# Substitutions in a minibinder against a phage gp6-like head-tail connector protein

The target is a phage gp6-like head-tail connector protein from Pseudovibrio, or possibly one domain of it. The site is a mostly helical surface that mixes hydrophobic side chains with serine, threonine and charged residues.

Target sequence: MSLIELEEVKQHLSISHSYDDVLLTSLIRTAETYAGRYLRCDFGVEFPDGVAEPIKTALSIHIHALYRGRSGETSTGTARLPPGYEVMMAPYRNLAG

Starting binder, 90 residues: SNLVDELSAALDRERARDPGPAERRVLDAVRTGLSFFVAFGLDYDEIAANLEDVAAYIRKTYDVEASPVLRRLVAEIERLIRAQRRAAAQ

Predicted complex (target, then binder):
């Protein structure tokens, strides 16, 4: 299930070229998988009409951090979430119970 | 062998062929994506599903049949996905 489209991500990150689209596709999938685990949520069930804007914002923040860091100290992503991610996701962390 | 090791080996083989800049960009992007899948602890079924999306995007964006490097890469990705799904079905 795609939560955020490549073009939405590119708009959020102000990317106007397509040179990194293959990489961004991988980062989107990584961030979406992480978000599902972070929220303990089946997005297709909990958000049948699409995820709320704060979730899209959190995904974009996460993807931006991965994109800027590509392989540096932020390569694990799980050890250090970017500022704002947790704030955006907090209202949704109780979906699993 | 597992999906991650086999794809890593294929990426190494193609990179060693000294491909052109566009091919190198795709190879490096796939390697970086795979590294993130592993680092985030995706299992092999999850990695296969994500690689399916990556391969589909490569086919949509590039003339894969005009590039022996990309043709072999995408074919290997697709082969590894099928092998993983057969293994999971058992």
């Amino acid at each position: 299930m795609s939560l955020i489209e490549l073009e939405e991500v590119k708009q959020h990150l102000s990317i106007s070229h397509s040179y990194d689209d293959v990489l961004l596709t991988s980062l989107i999938r990584t961030a979406e998988t992480y978000a599902g685990r972070y929220l303990r949520c089946d997005f297709g069930v909990e958000f049948p009409d699409g995820v709320a804007e704060p979730i899209k914002t959190a995904l974009s923040i996460h993807i931006h951090a991965l994109y800027r860091g590509r392989s540096g100290e932020t390569s694990t992503g799980t050890a250090r979430l970017p500022p704002g991610y947790e704030v955006m996701m907090a209202p949704y962390r109780n979906l699993a119970g | 062998s597992n999906l991650v090791d086999e794809l890593s080996a294929a990426l190494d083989r193609e990179r060693a062929r000294d491909p052109g800049p566009a091919e190198r960009r795709v190879l490096d992007a796939v390697r970086t994506g795979l590294s993130f899948f592993v680092a985030f602890g995706l299992d092999y079924d999850e990695i296969a599903a994500n690689l399916e999306d990556v391969a589909a995007y490569i086919r949509k964006t590039y003339d894969v049949e005009a590039s022996p490097v990309l043709r072999r890469l995408v074919a290997e990705i697709e082969r590894l996905i099928r092998a993983q799904r057969r293994a999971a079905a058992q």

All structures and changes in binding described here are computed, and none is measured.

The binder meets the target with its second and third helices and the loop between them. I compare each design with the parent, meaning the best design so far, and a substitution is carried forward only where I say so.

## Glycine in place of Asp53

The way I see it, glycine in place of Asp53 is a predicted loss for binding. In the parent, this third-helix aspartate forms a salt bridge with the target's Arg29. The variant cannot be placed reliably, but glycine has no charge to offer and also tends to destabilize helices.

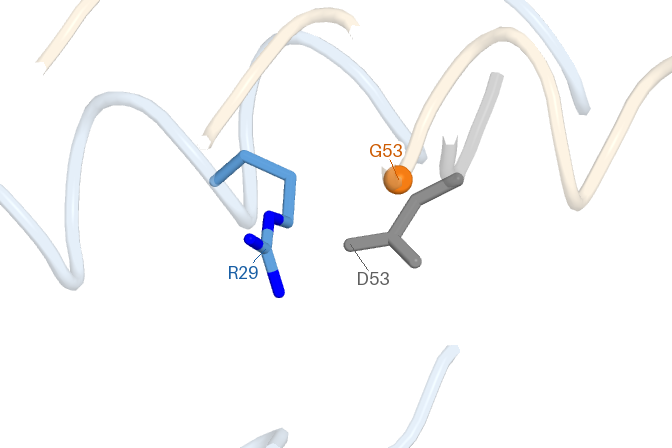
Glycine in place of Asp53 near target Arg29, with the old side chain gray, the new residue orange and the target blue. Only one of the repeated predictions is pictured each time, with dashes for its possible hydrogen bonds; the text counts only contacts that most of the models share.

## Tyrosine in place of Phe40

Of the two, the parent and the design with tyrosine in place of Phe40, neither is predicted to bind better. From the second helix, both rings lie against the target's Thr30, Tyr34, His62 and Leu66. Tyrosine trades target Thr78 for Ala79 and hydrogen bonds to His62, which may only repay the cost of desolvating its hydroxyl.

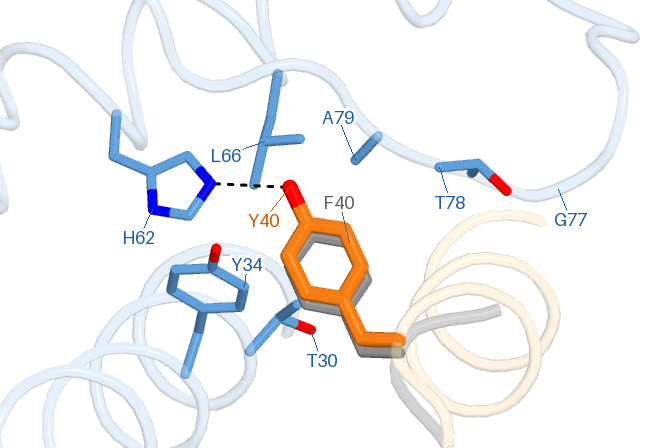
Tyrosine in place of Phe40, with target Thr30, Tyr34, His62 and Leu66.

## Histidine in place of Tyr57

If histidine were put in place of Tyr57, predicted binding would be about the same. The third-helix tyrosine contacts the target's Leu6, Asp21 and Val22, hydrogen bonding to Asp21. Histidine loses that bond and the Leu6 contact but picks up target Thr25, perhaps in compensation.

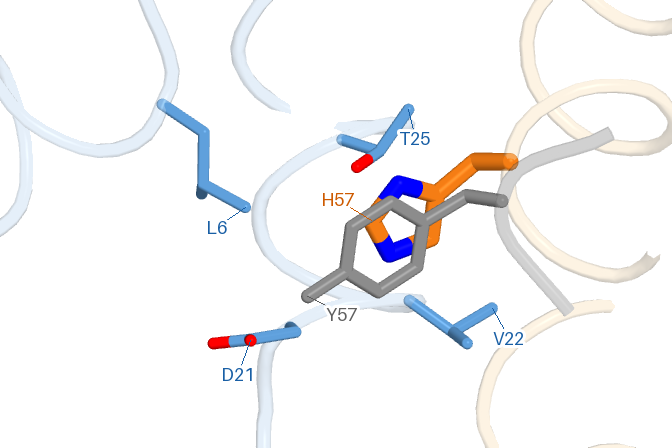
Histidine in place of Tyr57, with target Leu6, Asp21, Val22 and Thr25.

## Isoleucine in place of Val30

As I read it, isoleucine in place of Val30 is a non-event for modelled binding. Either side chain only grazes the target's Val22 from the second helix, so the extra carbon seems to have little to do.

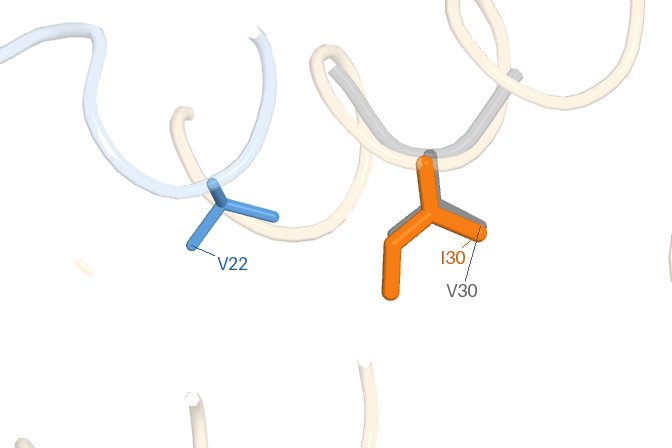
Isoleucine in place of Val30, beside target Val22.

## Glutamine in place of Glu46

Between the parent and the design with glutamine in place of Glu46, the better predicted binder is the parent. Its third-helix glutamate makes a salt bridge with the target's Arg37. The variant's placement is uncertain, but glutamine is about the same size, which points to the missing charge.

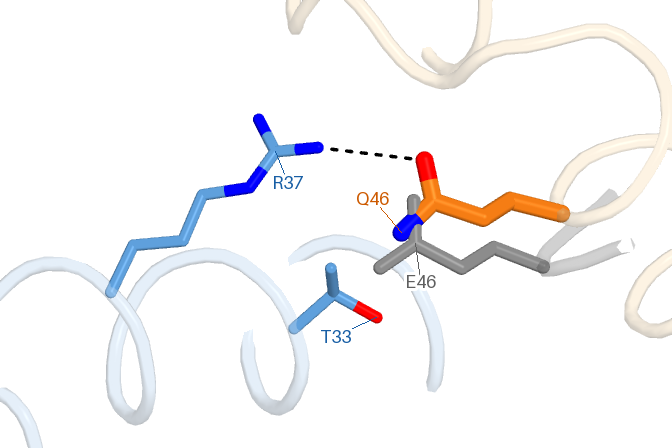
Glutamine in place of Glu46, with target Thr33 and Arg37.

## Asparagine in place of Phe36

With asparagine in place of Phe36, binding would be expected to improve greatly. The second-helix phenylalanine rests on the target's Leu27, Leu66 and Arg70, whereas asparagine only skims Leu27, Thr30 and Leu66. Elsewhere, binder Phe40 gains target Ala79, and target Thr33 gains a contact from binder Glu46 and a hydrogen bond from binder Asn50.

My inference is that the bulky ring, despite its own contacts, keeps its neighbors from settling onto the target. This design becomes the parent.

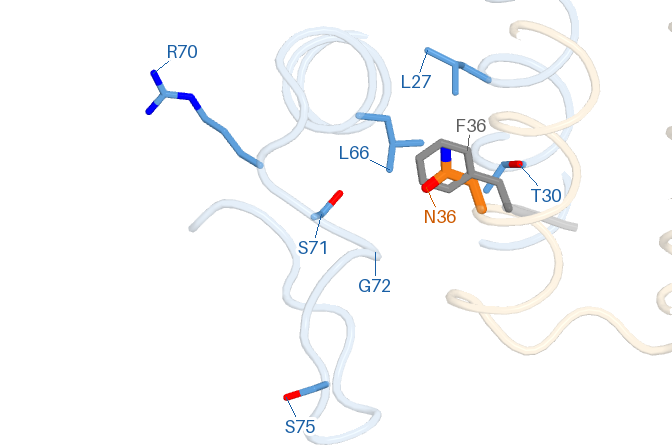
Asparagine in place of Phe36, with target Leu27, Thr30, Leu66 and Arg70.

## Histidine in place of Gly41

To my eye, histidine in place of Gly41 is a loss for computed binding. Both loop residues make a backbone hydrogen bond to the target's Arg37, so the contacts don't explain it. Possibly the turn prefers backbone angles that come more easily to glycine.

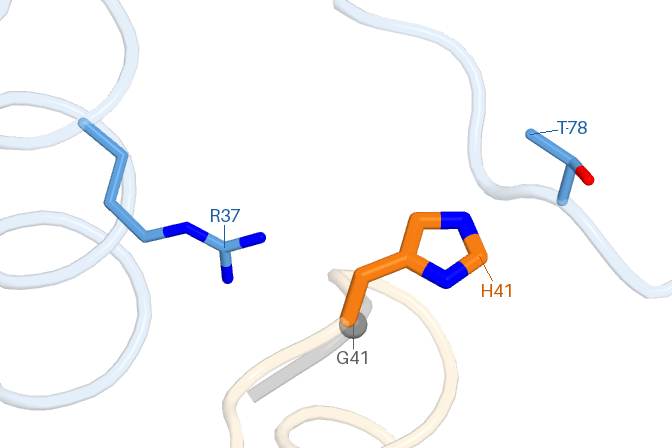
Histidine in place of Gly41, with target Arg37 and Thr78.

## Leucine in place of Phe40

Set against the design with leucine in place of Phe40, the parent is predicted to bind better. Leucine keeps the target's Thr30 and Tyr34 but loses His62, Leu66 and Ala79. It gains a backbone hydrogen bond to target Arg37, and binder Tyr62 settles against target Val22, but these apparently cannot make up for the ring's reach.

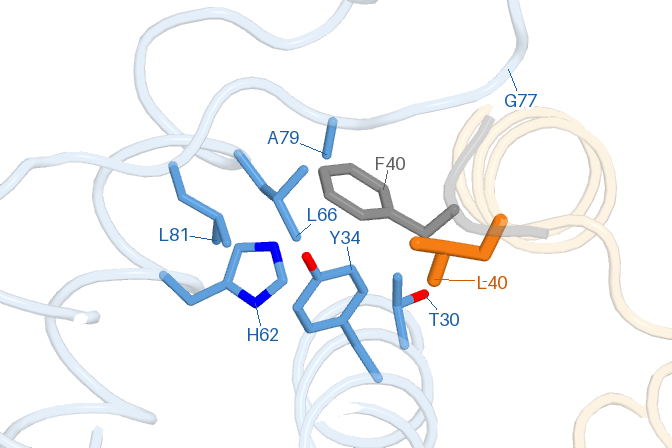
Leucine in place of Phe40, with target Thr30, Tyr34, His62, Leu66 and Ala79.

## Valine in place of Leu42

If valine stood in place of Leu42, modelled binding would be badly compromised. Both residues contact the target's Thr33 from the loop, so the partners alone don't account for the drop. The shorter, beta-branched valine may fill the space poorly or strain the loop.

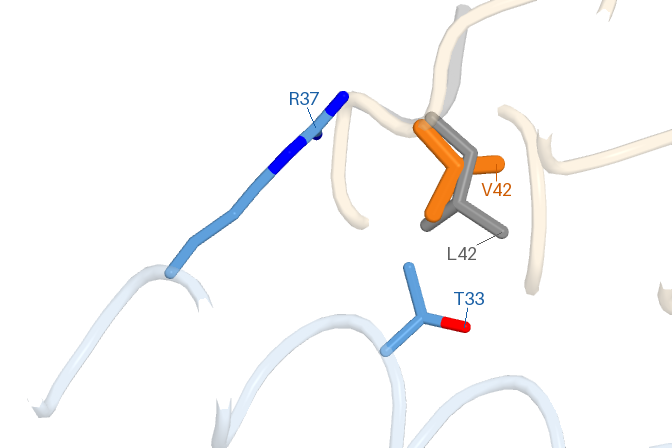
Valine in place of Leu42, with target Thr33 and Arg37.

## Phenylalanine in place of Ile58

I see phenylalanine in place of Ile58 as a large predicted loss. The third-helix isoleucine sits against the target's Val22, and the variant has no dependable binding orientation. I suspect the ring is too big for that space.

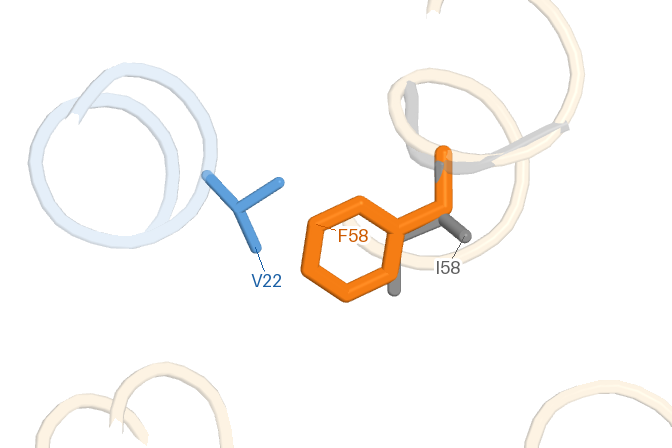
Phenylalanine in place of Ile58 near target Val22, with the variant laid onto the parent's pose.

## Leucine in place of Asn50

Of the parent and the design with leucine in place of Asn50, the parent is by far the better predicted binder. The third-helix asparagine lies against the target's Arg29 and hydrogen bonds to Thr33. The variant's contacts are uncertain, but leucine's side chain cannot make that bond and probably suits these polar neighbors poorly.

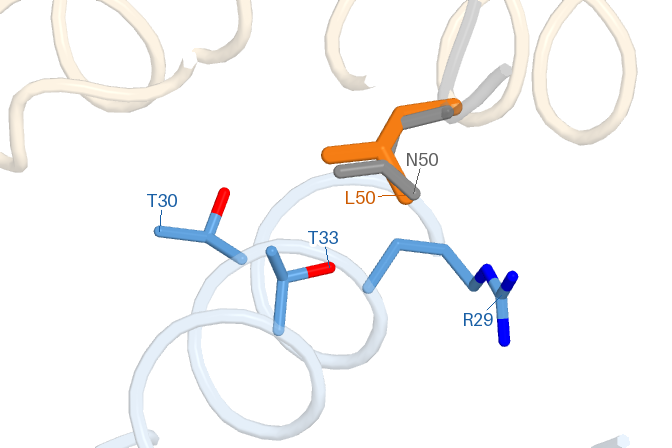
Leucine in place of Asn50, with target Arg29, Thr30 and Thr33.

## Isoleucine in place of Tyr62

Put isoleucine in place of Tyr62, and binding is expected to improve. This loop position only brushes the target's Val22 before and after, so direct contacts offer no explanation. The effect may lie in the binder's own local structure. This design becomes the parent, carrying Asn36 and Ile62.

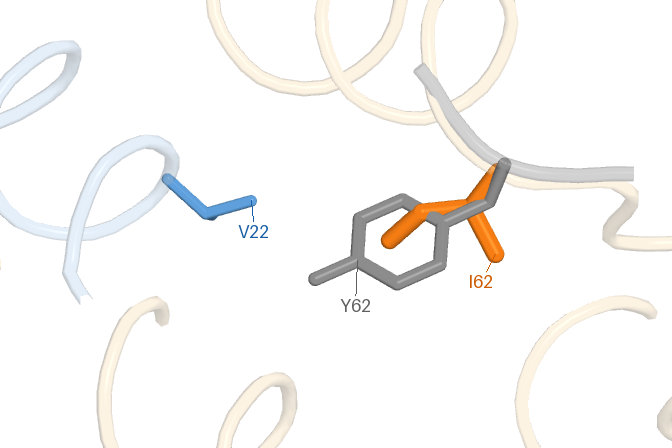
Isoleucine in place of Tyr62, beside target Val22.

## Tyrosine in place of Val54

My reading is that tyrosine in place of Val54 is a heavy loss for predicted binding. Valine meets the target's small Ser26 from the third helix, which suggests the two chains run close together here. No trustworthy complex emerges with tyrosine, plausibly because it does not fit.

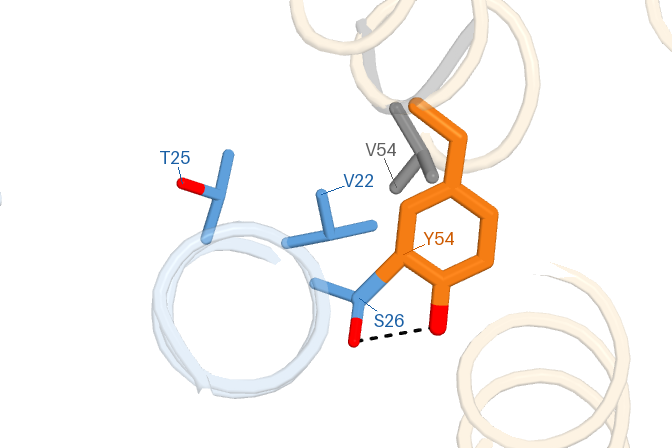
Tyrosine in place of Val54, with target Val22, Thr25 and Ser26.

## Aspartate in place of Phe40

Comparing the parent with the design carrying aspartate in place of Phe40, the prediction strongly favors the parent. Its ring spans the target's Thr30, Tyr34, His62, Leu66 and Ala79, while the variant cannot be positioned with confidence. A short carboxylate would likely forfeit that packing and be costly to bury.

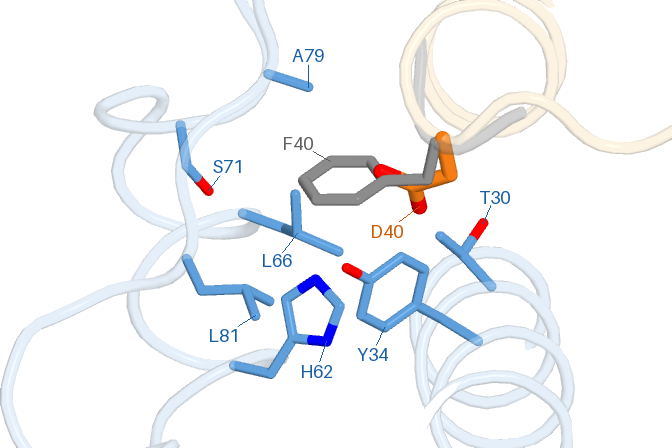
Aspartate in place of Phe40, laid onto the parent's pose, with target Thr30, Tyr34, His62 and Leu66.

## Phenylalanine in place of Leu42

If phenylalanine were put in place of Leu42, computed binding would improve. Leucine reaches only the target's Thr33, while the ring covers Thr30, Thr33, Tyr34 and Arg37. The broader packing seems to outweigh a lost contact between binder Phe37 and target Ser26, and a need for reach would also fit the valine result. Phe42 joins Asn36 and Ile62 in the new parent.

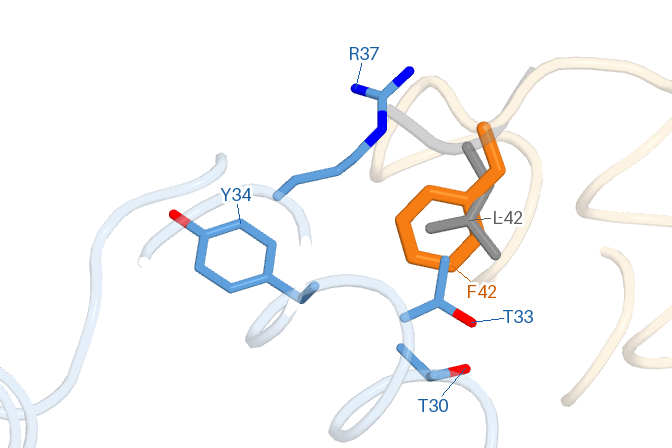
Phenylalanine in place of Leu42, with target Thr30, Thr33, Tyr34 and Arg37.

## Aspartate in place of Glu46

The way I see it, aspartate in place of Glu46 makes little difference to predicted binding. Both acids touch the target's Thr33 and form the salt bridge with Arg37. Taken with the glutamine design, this suggests that charge matters more than length here.

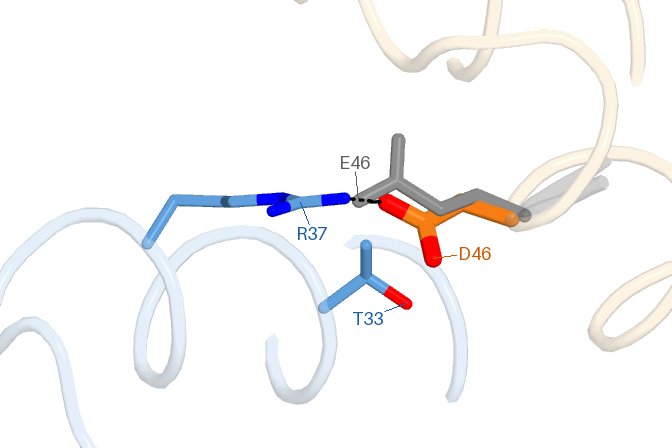
Aspartate in place of Glu46, with target Thr33 and Arg37.

## Tryptophan in place of Ile62

Between the parent and the design with tryptophan in place of Ile62, neither has a predicted edge. Both residues make only glancing contact with the target's Val22. Since tryptophan does about as well as isoleucine, smaller size is unlikely to explain isoleucine's advantage over tyrosine.

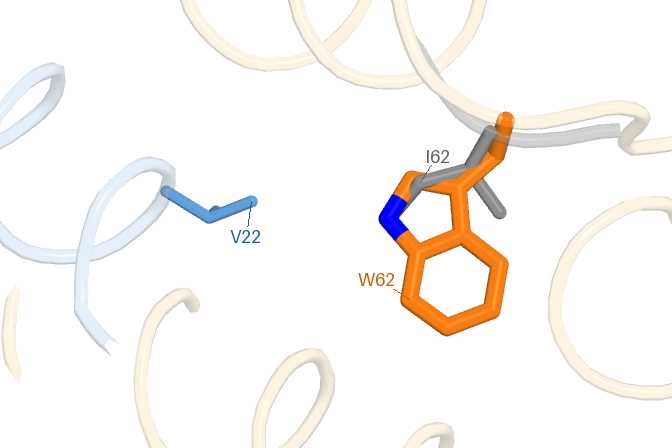
Tryptophan in place of Ile62, beside target Val22.

## Isoleucine in place of Phe40

With isoleucine in place of Phe40, binding would be expected to suffer. Of the ring's target partners, only Tyr34 remains. Binder Phe42 also loses target Tyr34, and binder Asn50 loses a hydrogen bond to target Arg29. As with leucine, an aliphatic side chain seems unable to fill the ring's space.

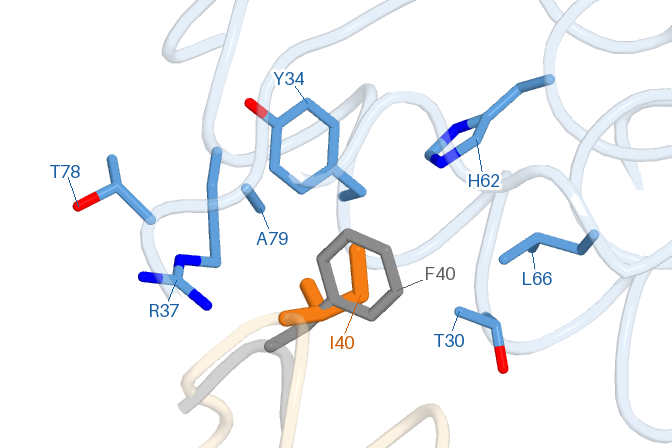
Isoleucine in place of Phe40, with target Thr30, Tyr34, His62 and Leu66.

## The final design and what the target wants

The best design overall has asparagine in place of Phe36, phenylalanine in place of Leu42 and isoleucine in place of Tyr62. It is predicted to bind far better than the start, with a confidently modelled interface.

Final sequence: SNLVDELSAALDRERARDPGPAERRVLDAVRTGLSNFVAFGFDYDEIAANLEDVAAYIRKTIDVEASPVLRRLVAEIERLIRAQRRAAAQ

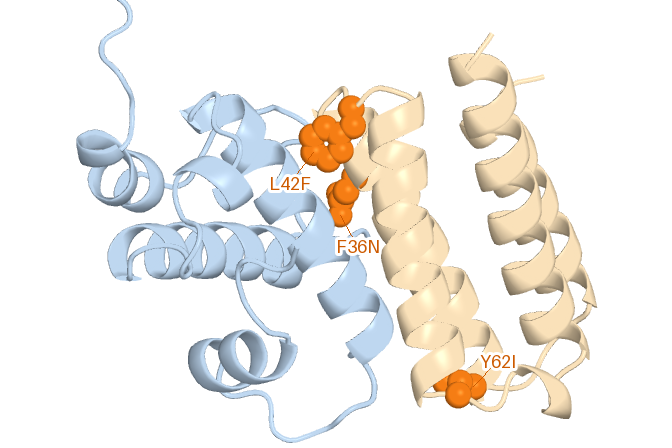
The whole final complex, with the target pale blue, the binder pale orange and side chains that differ from the start as orange spheres.

The predictions favor aromatic rings at binder positions 40 and 42, around the target's Thr30 and Tyr34. Phenylalanine or tyrosine serves at 40, and phenylalanine is the best of those tried at 42. Nearby, they prefer glycine to histidine at 41 and strongly prefer asparagine to phenylalanine at 36.

Along the third helix, they favor matched polar partners: an acid at 46 for target Arg37, asparagine at 50 for target Thr33 and Arg29, and aspartate at 53 for that same Arg29. Binder Val54 and Ile58 supply compact packing against target Ser26 and Val22. There is more latitude at binder position 57, which takes tyrosine or histidine, and at 30, which takes valine or isoleucine. At 62, isoleucine or tryptophan is favored for reasons the contacts leave open.

On these predictions, the things to avoid are large rings at 54 and 58, aliphatic or acidic residues at 40, valine at 42, leucine at 50, and losing the negative charge at 46 or 53.